# Remodelling a Nanobody Interface on a DUF3105 Domain-Containing Protein

The target is a DUF3105 domain-containing protein from Bacteria.

Target sequence: MERDAGHERGSMLVQYNCRSYECGEDLVDKLTAVVSSYPPQVYLAPYPTMDAKIALAAPGKLLLLKAFDEDKIRGFIDANMDR

Starting nanobody, numbered sequentially along the chain: EVQLVESGGGLVQPGGSLRLSCAASGRTDRIYAMAWFRQAPGQEREFVAGIVWGGDFTLYADSVRGRFTNSRDNSKNTLYLQMNSLRAEDTAVYYCAAFRLRGGPEDGVPTDYDYWGQGTLVTVSS

The two are predicted to dock like this:
């Protein structure tokens, strides 16, 4: 499968911890909806042992969130996609 | 506090290979990610490659795609950068950096890595 699209160009990771943090009924669904609107180099995955509820990692930049915030998530992704 | 020590830099011909190491010590228990950055003379420091500890997700700058491989050892205390097909523009001081989660609420501001090593020089020259 095409490796260039998945891991290298503009790759970005969104992670959540719903084991240690209260996510409610819909956090993962809301994150999935946002991530699915981006190309496949934006990944969503759990990280149930991290000491944060929501984390985003881009080349050279990190964003931590205590709650779902669509505007901040999209702003971070948009700002860092072509890095 | 996290201490980072880089090694493995040196002089290499174009097309050659080097492997950089970064040994992490101290309070390594909440490291979220580690990364390599580099800085060439007269230029700003730039991201090269990173690994997020959860799931070992690897991130690369476009300029090194397909040539560099980021990895870590089984103890998770040493980060490696395998650099292949080296070019003159890869000449730089390479820095290891780490981001450690502090356990408090973070308030949605993009941030840089917290801890930095002293750097190791890579020179690619014929």

The binding outcomes below were derived from how the interfaces of predicted structures scored, so structures and outcomes alike are computed, not measured.

## Round 1: W53F

This edit replaced the tryptophan at position 53, in the binder's CDR2, with phenylalanine. It brought a predicted gain over the starting design, and F53 was carried forward. The contacts say little about why. W53 had only grazed the target's Y47, and F53 was hardly more engaged, lying near Q15 and Y47. The new side chain is smaller but still aromatic, and the gain cannot be traced to any clear new contact.

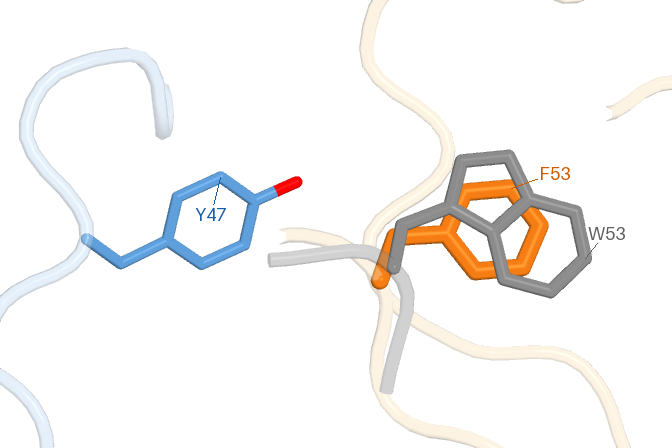
Close-up of W53F beside target residue Y47, with the old side chain in gray, the new one in orange and the target's residues in blue. Here and below, any dashes link polar atoms that lie close in one sampled model; only those that persist from model to model count as bonds in the text.

## Round 2: T58P

Here the threonine at binder position 58, also in CDR2, became proline. Predicted affinity rose again relative to the current lead, and P58 joined F53 in the design. T58 had made only marginal contact with the target's A5 and E8, whereas P58 packed against G6 and H7. Elsewhere, the binder's E106 came to rest on L64 of the target, while D107 lost a hydrogen bond to the backbone of K66. A likely reason for the gain is that a nonpolar ring offered this stretch of the target more to pack against than a small polar side chain did.

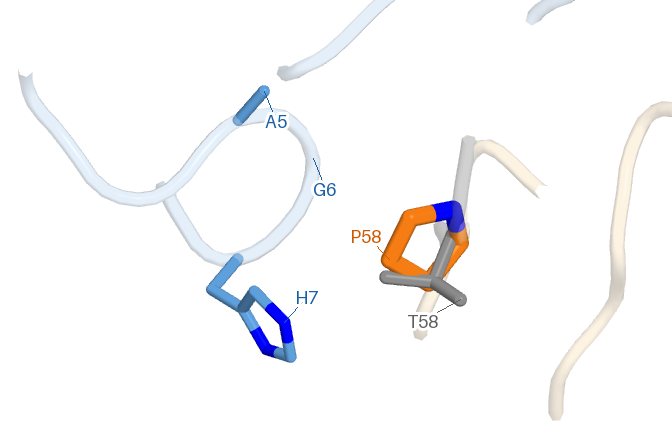
Close-up of T58P with target residues A5, G6 and H7.

## Round 3: Y32F, E106D

Two edits were made together: tyrosine to phenylalanine at position 32 in CDR1, and glutamate to the shorter aspartate at position 106 in CDR3. The result was a large predicted loss against the current lead, which stayed as it was. Y32 had hydrogen-bonded to the target's Q15 and packed on Q15, Y47, M50, A55 and L62. F32 kept its packing on Y47, A55 and L62 but lost the hydrogen bond, as expected of a side chain without a hydroxyl. D106, meanwhile, was left with only slight contact to L64 and K66, where E106 had packed on L64. Either change could have contributed, and this round does not separate them.

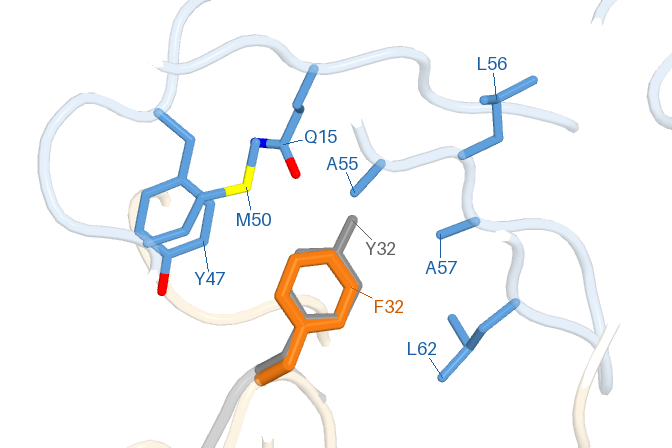
Close-up of Y32F with target residues Q15, Y47, M50, A55, L56, A57 and L62.

## Round 4: Y113L

Position 113, at the end of CDR3, went from tyrosine to leucine. Predicted affinity fell far below that of the current lead, and Y113 was retained. In the lead, Y113 packed on the target's G60 and L62. The variant could not be placed reliably against the target, so its own contacts cannot be read. Since leucine is also hydrophobic, greasiness alone was evidently not enough here; the larger aromatic ring may be what the site uses.

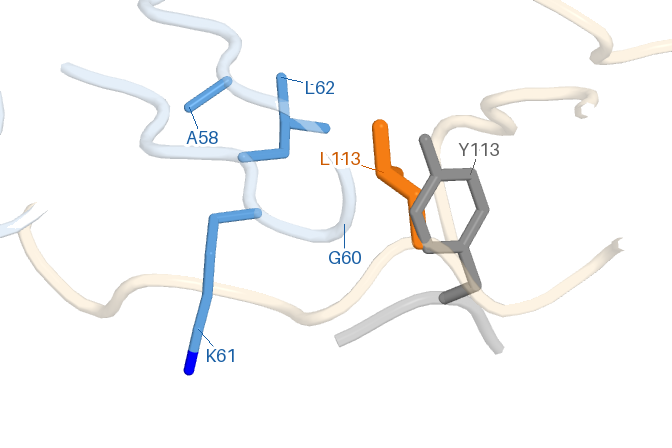
Close-up of Y113L with target residues A58, G60, K61 and L62.

## Round 5: V52Y, T111Y

This round put tyrosine at two places at once, replacing V52 in CDR2 and T111 in CDR3. The pair produced a large predicted loss, and neither edit was kept. On paper Y52 looked well engaged: it packed on the target's L13, A57 and L62, and its side chain hydrogen-bonded to the backbone of A58. Y111 preserved the backbone pairing with L62, though its packing moved from L62 to L64. D107 also gained contacts, with L65 and the backbone of K66. The cost appeared among the neighbors, as L59 lost A57, E106 lost L64 and Y113 lost L62. Two bulkier side chains may have crowded out contacts that mattered more, but the round cannot say which one was responsible.

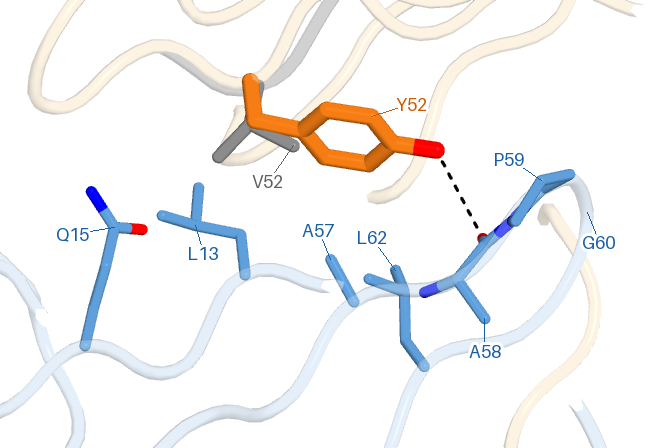
Close-up of V52Y with target residues L13, Q15, A57, A58, P59, G60 and L62.

## Round 6: F53L, F57I

Both edits fell in CDR2 and exchanged an aromatic residue for an aliphatic one: F53 became leucine and F57 became isoleucine. Together they gave a large predicted loss, leaving the current lead in place. F53 had little contact to lose, and L53 still brushed Y47. The greater change was at position 57, where F57 had packed on the target's G6, S11, M12, L13 and Y43 while I57 reached only L13. New contacts to Y47 from V52 and from the backbone of G54 did not make up the difference. The smaller, nonaromatic I57 probably covered too little of this surface, although the effect of F53L was not isolated.

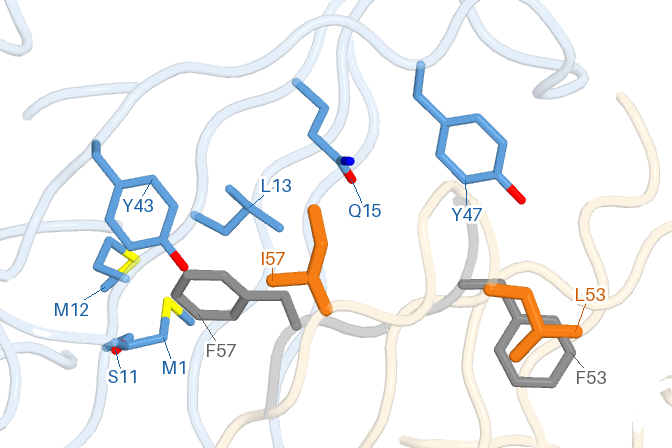
Close-up of F57I and F53L with target residues M1, S11, M12, L13, Q15, Y43 and Y47.

## Round 7: Y32S

Position 32 in CDR1 was edited again, this time alone, from tyrosine to serine. The predicted loss was large, and Y32 stayed. Serine has a hydroxyl but no ring, so it could not reproduce the packing of Y32 on the target's Q15, Y47, M50, A55 and L62. The model of this variant was too uncertain to show what S32 did instead. The likely inference is that a hydroxyl without the aromatic bulk does not serve this pocket.

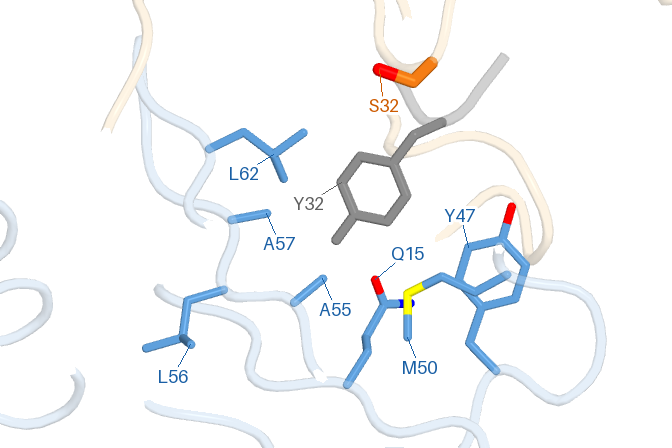
Close-up of Y32S with target residues Q15, Y47, M50, A55, L56, A57 and L62.

## Round 8: G108Y

In CDR3, the glycine at position 108 was replaced by tyrosine. Predicted affinity was essentially unchanged, and the current lead was not replaced. The backbone pairing between position 108 and the target's L64 survived, and Y108 added packing on L64. Against that, E106 lost its packing on L64, P110 lost F76, and the salt bridge between D112 and the target's K61 disappeared. These gains and losses may roughly have offset one another.

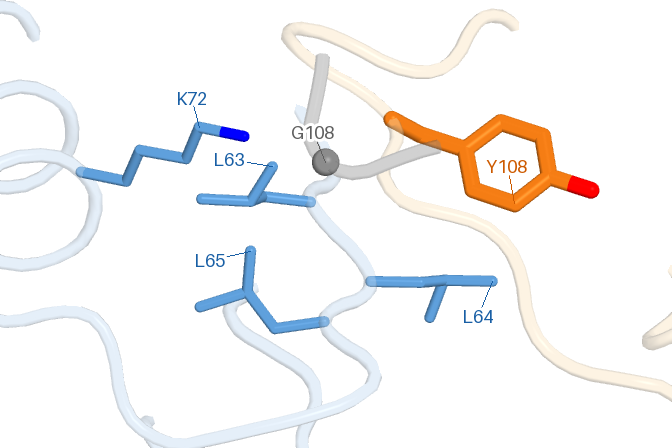
Close-up of G108Y with target residues L63, L64, L65 and K72.

## Round 9: V52I, D107P

Valine became isoleucine at position 52 in CDR2, and aspartate became proline at position 107 in CDR3. The pair earned a predicted gain over the current lead, and both were carried forward. I52 held on to the target's L13 and added A57. P107 packed on L64, where D107 had merely come close to K72. The backbones of F53 and G103 also formed hydrogen bonds, to Q15 and D51 respectively, and E106 packed on K66. Both edits added nonpolar surface where the target offers nonpolar partners, which may explain the gain, but their shares cannot be divided.

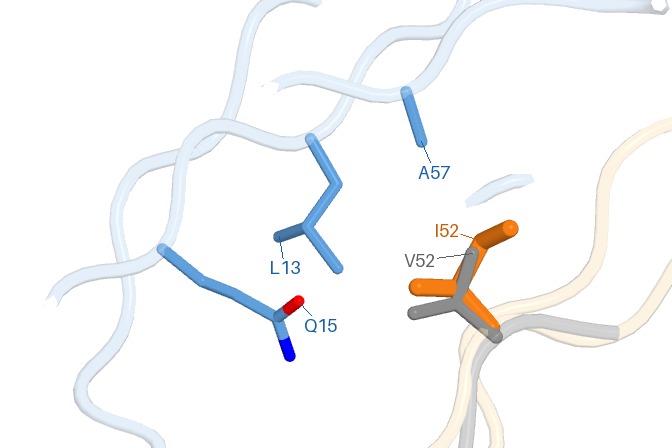
Close-up of V52I with target residues L13, Q15 and A57.

## Round 10: Y32I

Isoleucine was tried in place of Y32 in CDR1. Another large predicted loss followed, and the tyrosine remained. Isoleucine is hydrophobic, but it has neither the ring that packed on Y47, M50, A55 and L62 nor a group able to hydrogen-bond with Q15. No trustworthy placement of the variant emerged, so the inference rests on what Y32 had been doing: a greasy side chain alone probably does not replace it.

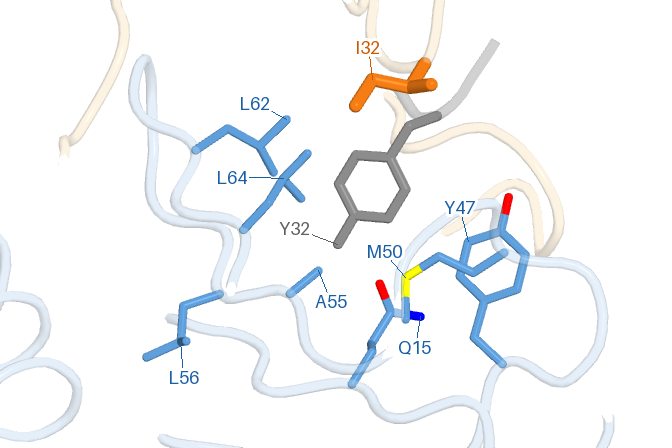
Close-up of Y32I with target residues Q15, Y47, M50, A55, L56, L62 and L64.

## Round 11: L59P, D112I

This round joined leucine to proline at position 59 in CDR2 with aspartate to isoleucine at position 112 in CDR3. Predicted affinity dropped sharply against the current lead, and neither edit was adopted. L59 had packed on the target's S11, A58 and P59, and D112 had formed a salt bridge with K61. Isoleucine carries no charge to answer that lysine, a plausible part of the loss. The variant's pose was unreliable, however, and the two effects remain entangled.

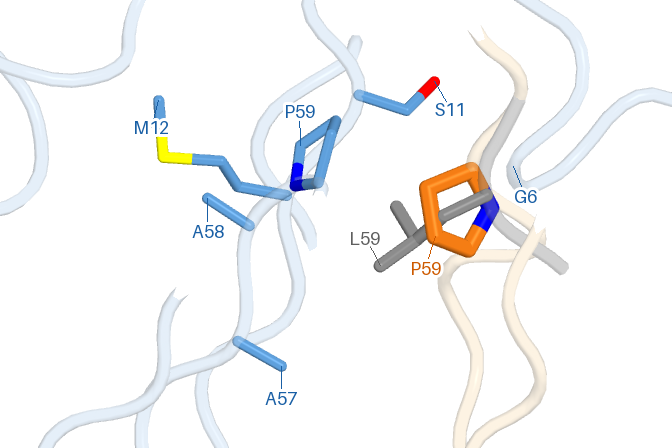
Close-up of L59P, laid onto the earlier design's pose, with target residues G6, S11, M12, A57, A58 and P59.

## Round 12: Y32Q, G103A

Glutamine replaced Y32 in CDR1 while alanine replaced G103 in CDR3. The outcome was a large predicted loss, so the current lead stood. Glutamine can hydrogen-bond, but it lacks the aromatic surface that Y32 laid against Y47, M50, A55 and L62, which may account for much of the fall. G103 had contributed a backbone hydrogen bond to the target's D51. Whether A103 kept it is unknown, because the variant was not confidently positioned.

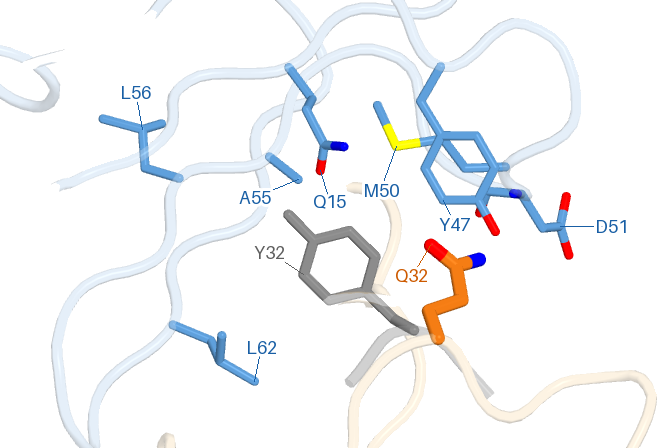
Close-up of Y32Q, laid onto the earlier design's pose, with target residues Q15, Y47, M50, D51, A55, L56 and L62.

## Round 13: L101Y

At position 101 in CDR3, leucine gave way to tyrosine. This was a predicted loss, plain but not among the largest, and L101 was kept. L101 had packed on the target's M50, D51, A52 and L64; Y101 held only D51 and L64. R30 also lost its packing on D51, and F57 lost S11 and M12, while P110 gained L63. The larger, more polar tyrosine probably suited this mostly nonpolar patch less well than leucine.

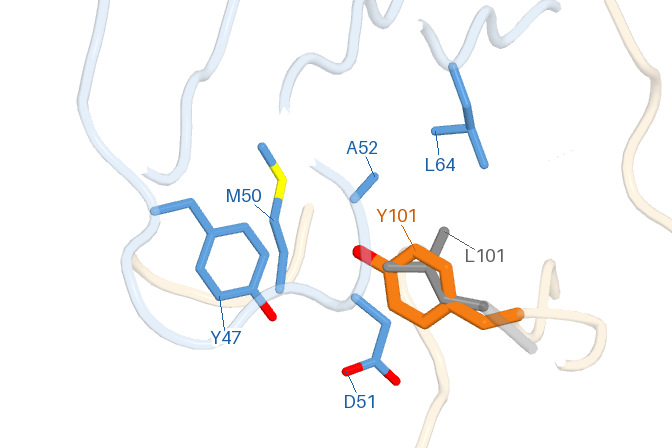
Close-up of L101Y with target residues Y47, M50, D51, A52 and L64.

## Round 14: D112N, Y113E

Two neighbors in CDR3 changed together, D112 to asparagine and Y113 to glutamate. Predicted affinity fell steeply, and the current lead was unchanged. Asparagine is close to aspartate in size but uncharged, so it could not maintain the salt bridge with the target's K61. Glutamate put a charge where Y113 had packed on G60 and L62. Both changes look unfavorable, yet the variant had no dependable pose and the round does not apportion the loss.

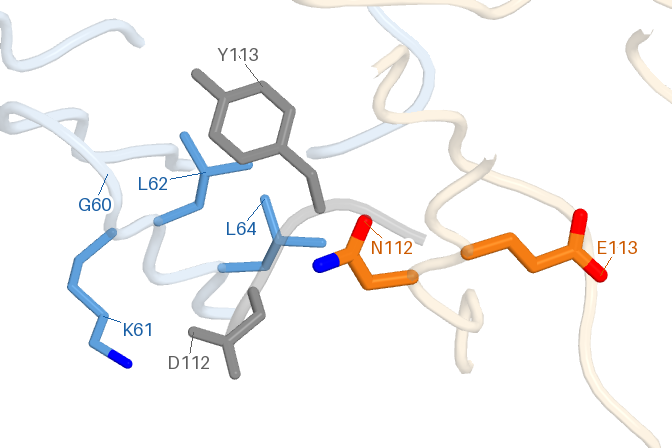
Close-up of D112N and Y113E, laid onto the earlier design's pose, with target residues G60, K61, L62 and L64.

## Round 15: R30Y

The arginine at position 30 in CDR1 became tyrosine. A predicted loss of moderate size resulted, and R30 stayed in the lead. Y30 still packed on the target's D51, but the salt bridge was gone, since tyrosine lacks arginine's positive charge. E106 also lost its packing on L64 and K66. Losing the charge pairing is the simplest explanation.

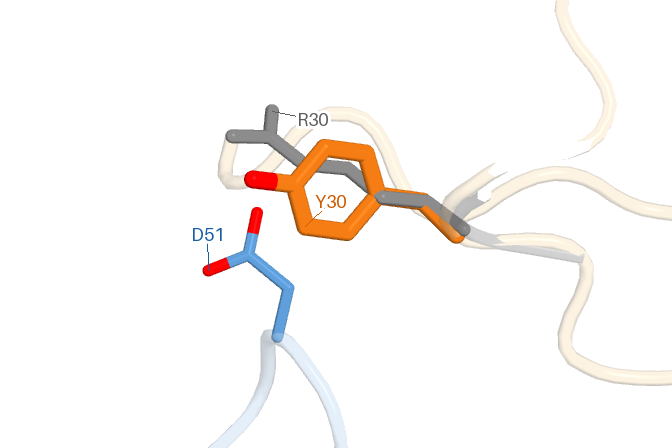
Close-up of R30Y with target residue D51.

## Round 16: G108I

Position 108 in CDR3 was revisited, with isoleucine in place of glycine. This time the predicted loss was large, and G108 was retained. In the lead, the backbone of G108 paired with that of L64 and also hydrogen-bonded to K72. I108 packed on L64 but made neither hydrogen bond. F53 lost its backbone bond to Q15, and F57 lost G6 and S11. Since Y108 had kept the L64 pairing without a predicted penalty, the lost backbone bonds are a likelier cause than side-chain size alone.

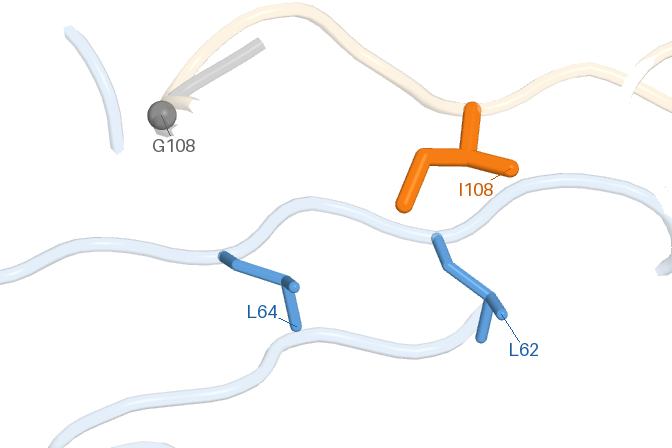
Close-up of G108I, with the old binder laid onto the new pose, and target residues L62 and L64.

## The Final Design

The best design was the lead from round 9, carrying V52I, W53F, T58P and D107P. Its predicted affinity was far above that of the starting nanobody.

Final nanobody: EVQLVESGGGLVQPGGSLRLSCAASGRTDRIYAMAWFRQAPGQEREFVAGIIFGGDFPLYADSVRGRFTNSRDNSKNTLYLQMNSLRAEDTAVYYCAAFRLRGGPEPGVPTDYDYWGQGTLVTVSS

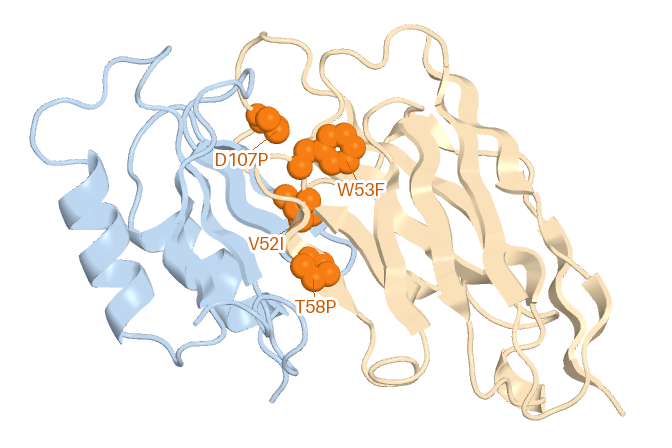
The whole final complex, with the target in pale blue, the binder in pale orange and the side chains that differ from the start shown as orange spheres.

## What This Target Wants from a Binder

The predictions favor a tyrosine at binder position 32 above all. Serine and isoleucine each failed there alone, and phenylalanine and glutamine fared no better in combination with other edits. The site seems to want an aromatic ring against Y47, M50, A55 and L62 together with a polar group for Q15.

In CDR2, they favor nonpolar side chains that fit without crowding: isoleucine at 52 facing L13 and A57, and proline at 58 against G6 and H7. The case for I52 is shared with P107, and the case against Y52 with T111Y. Phenylalanine was preferred to tryptophan at 53, for reasons the contacts leave open. A broad aromatic at 57 appears valuable, though its replacement was tested only alongside F53L.

In CDR3, leucine at 101 suits the patch around M50, A52 and L64, and tyrosine at 113 suits G60 and L62. Position 108 should preserve its backbone pairing with L64; glycine and tyrosine did so, but isoleucine did not.

Charge matters at the edges. An arginine at 30 to meet D51 is favored. An aspartate at 112 to meet K61 is reasonable but less certain, because its replacements were always paired with other edits and G108Y lost that salt bridge with no predicted change overall. The choices to avoid are small or purely aliphatic residues at 32, leucine at 113, and bulk that costs neighboring contacts.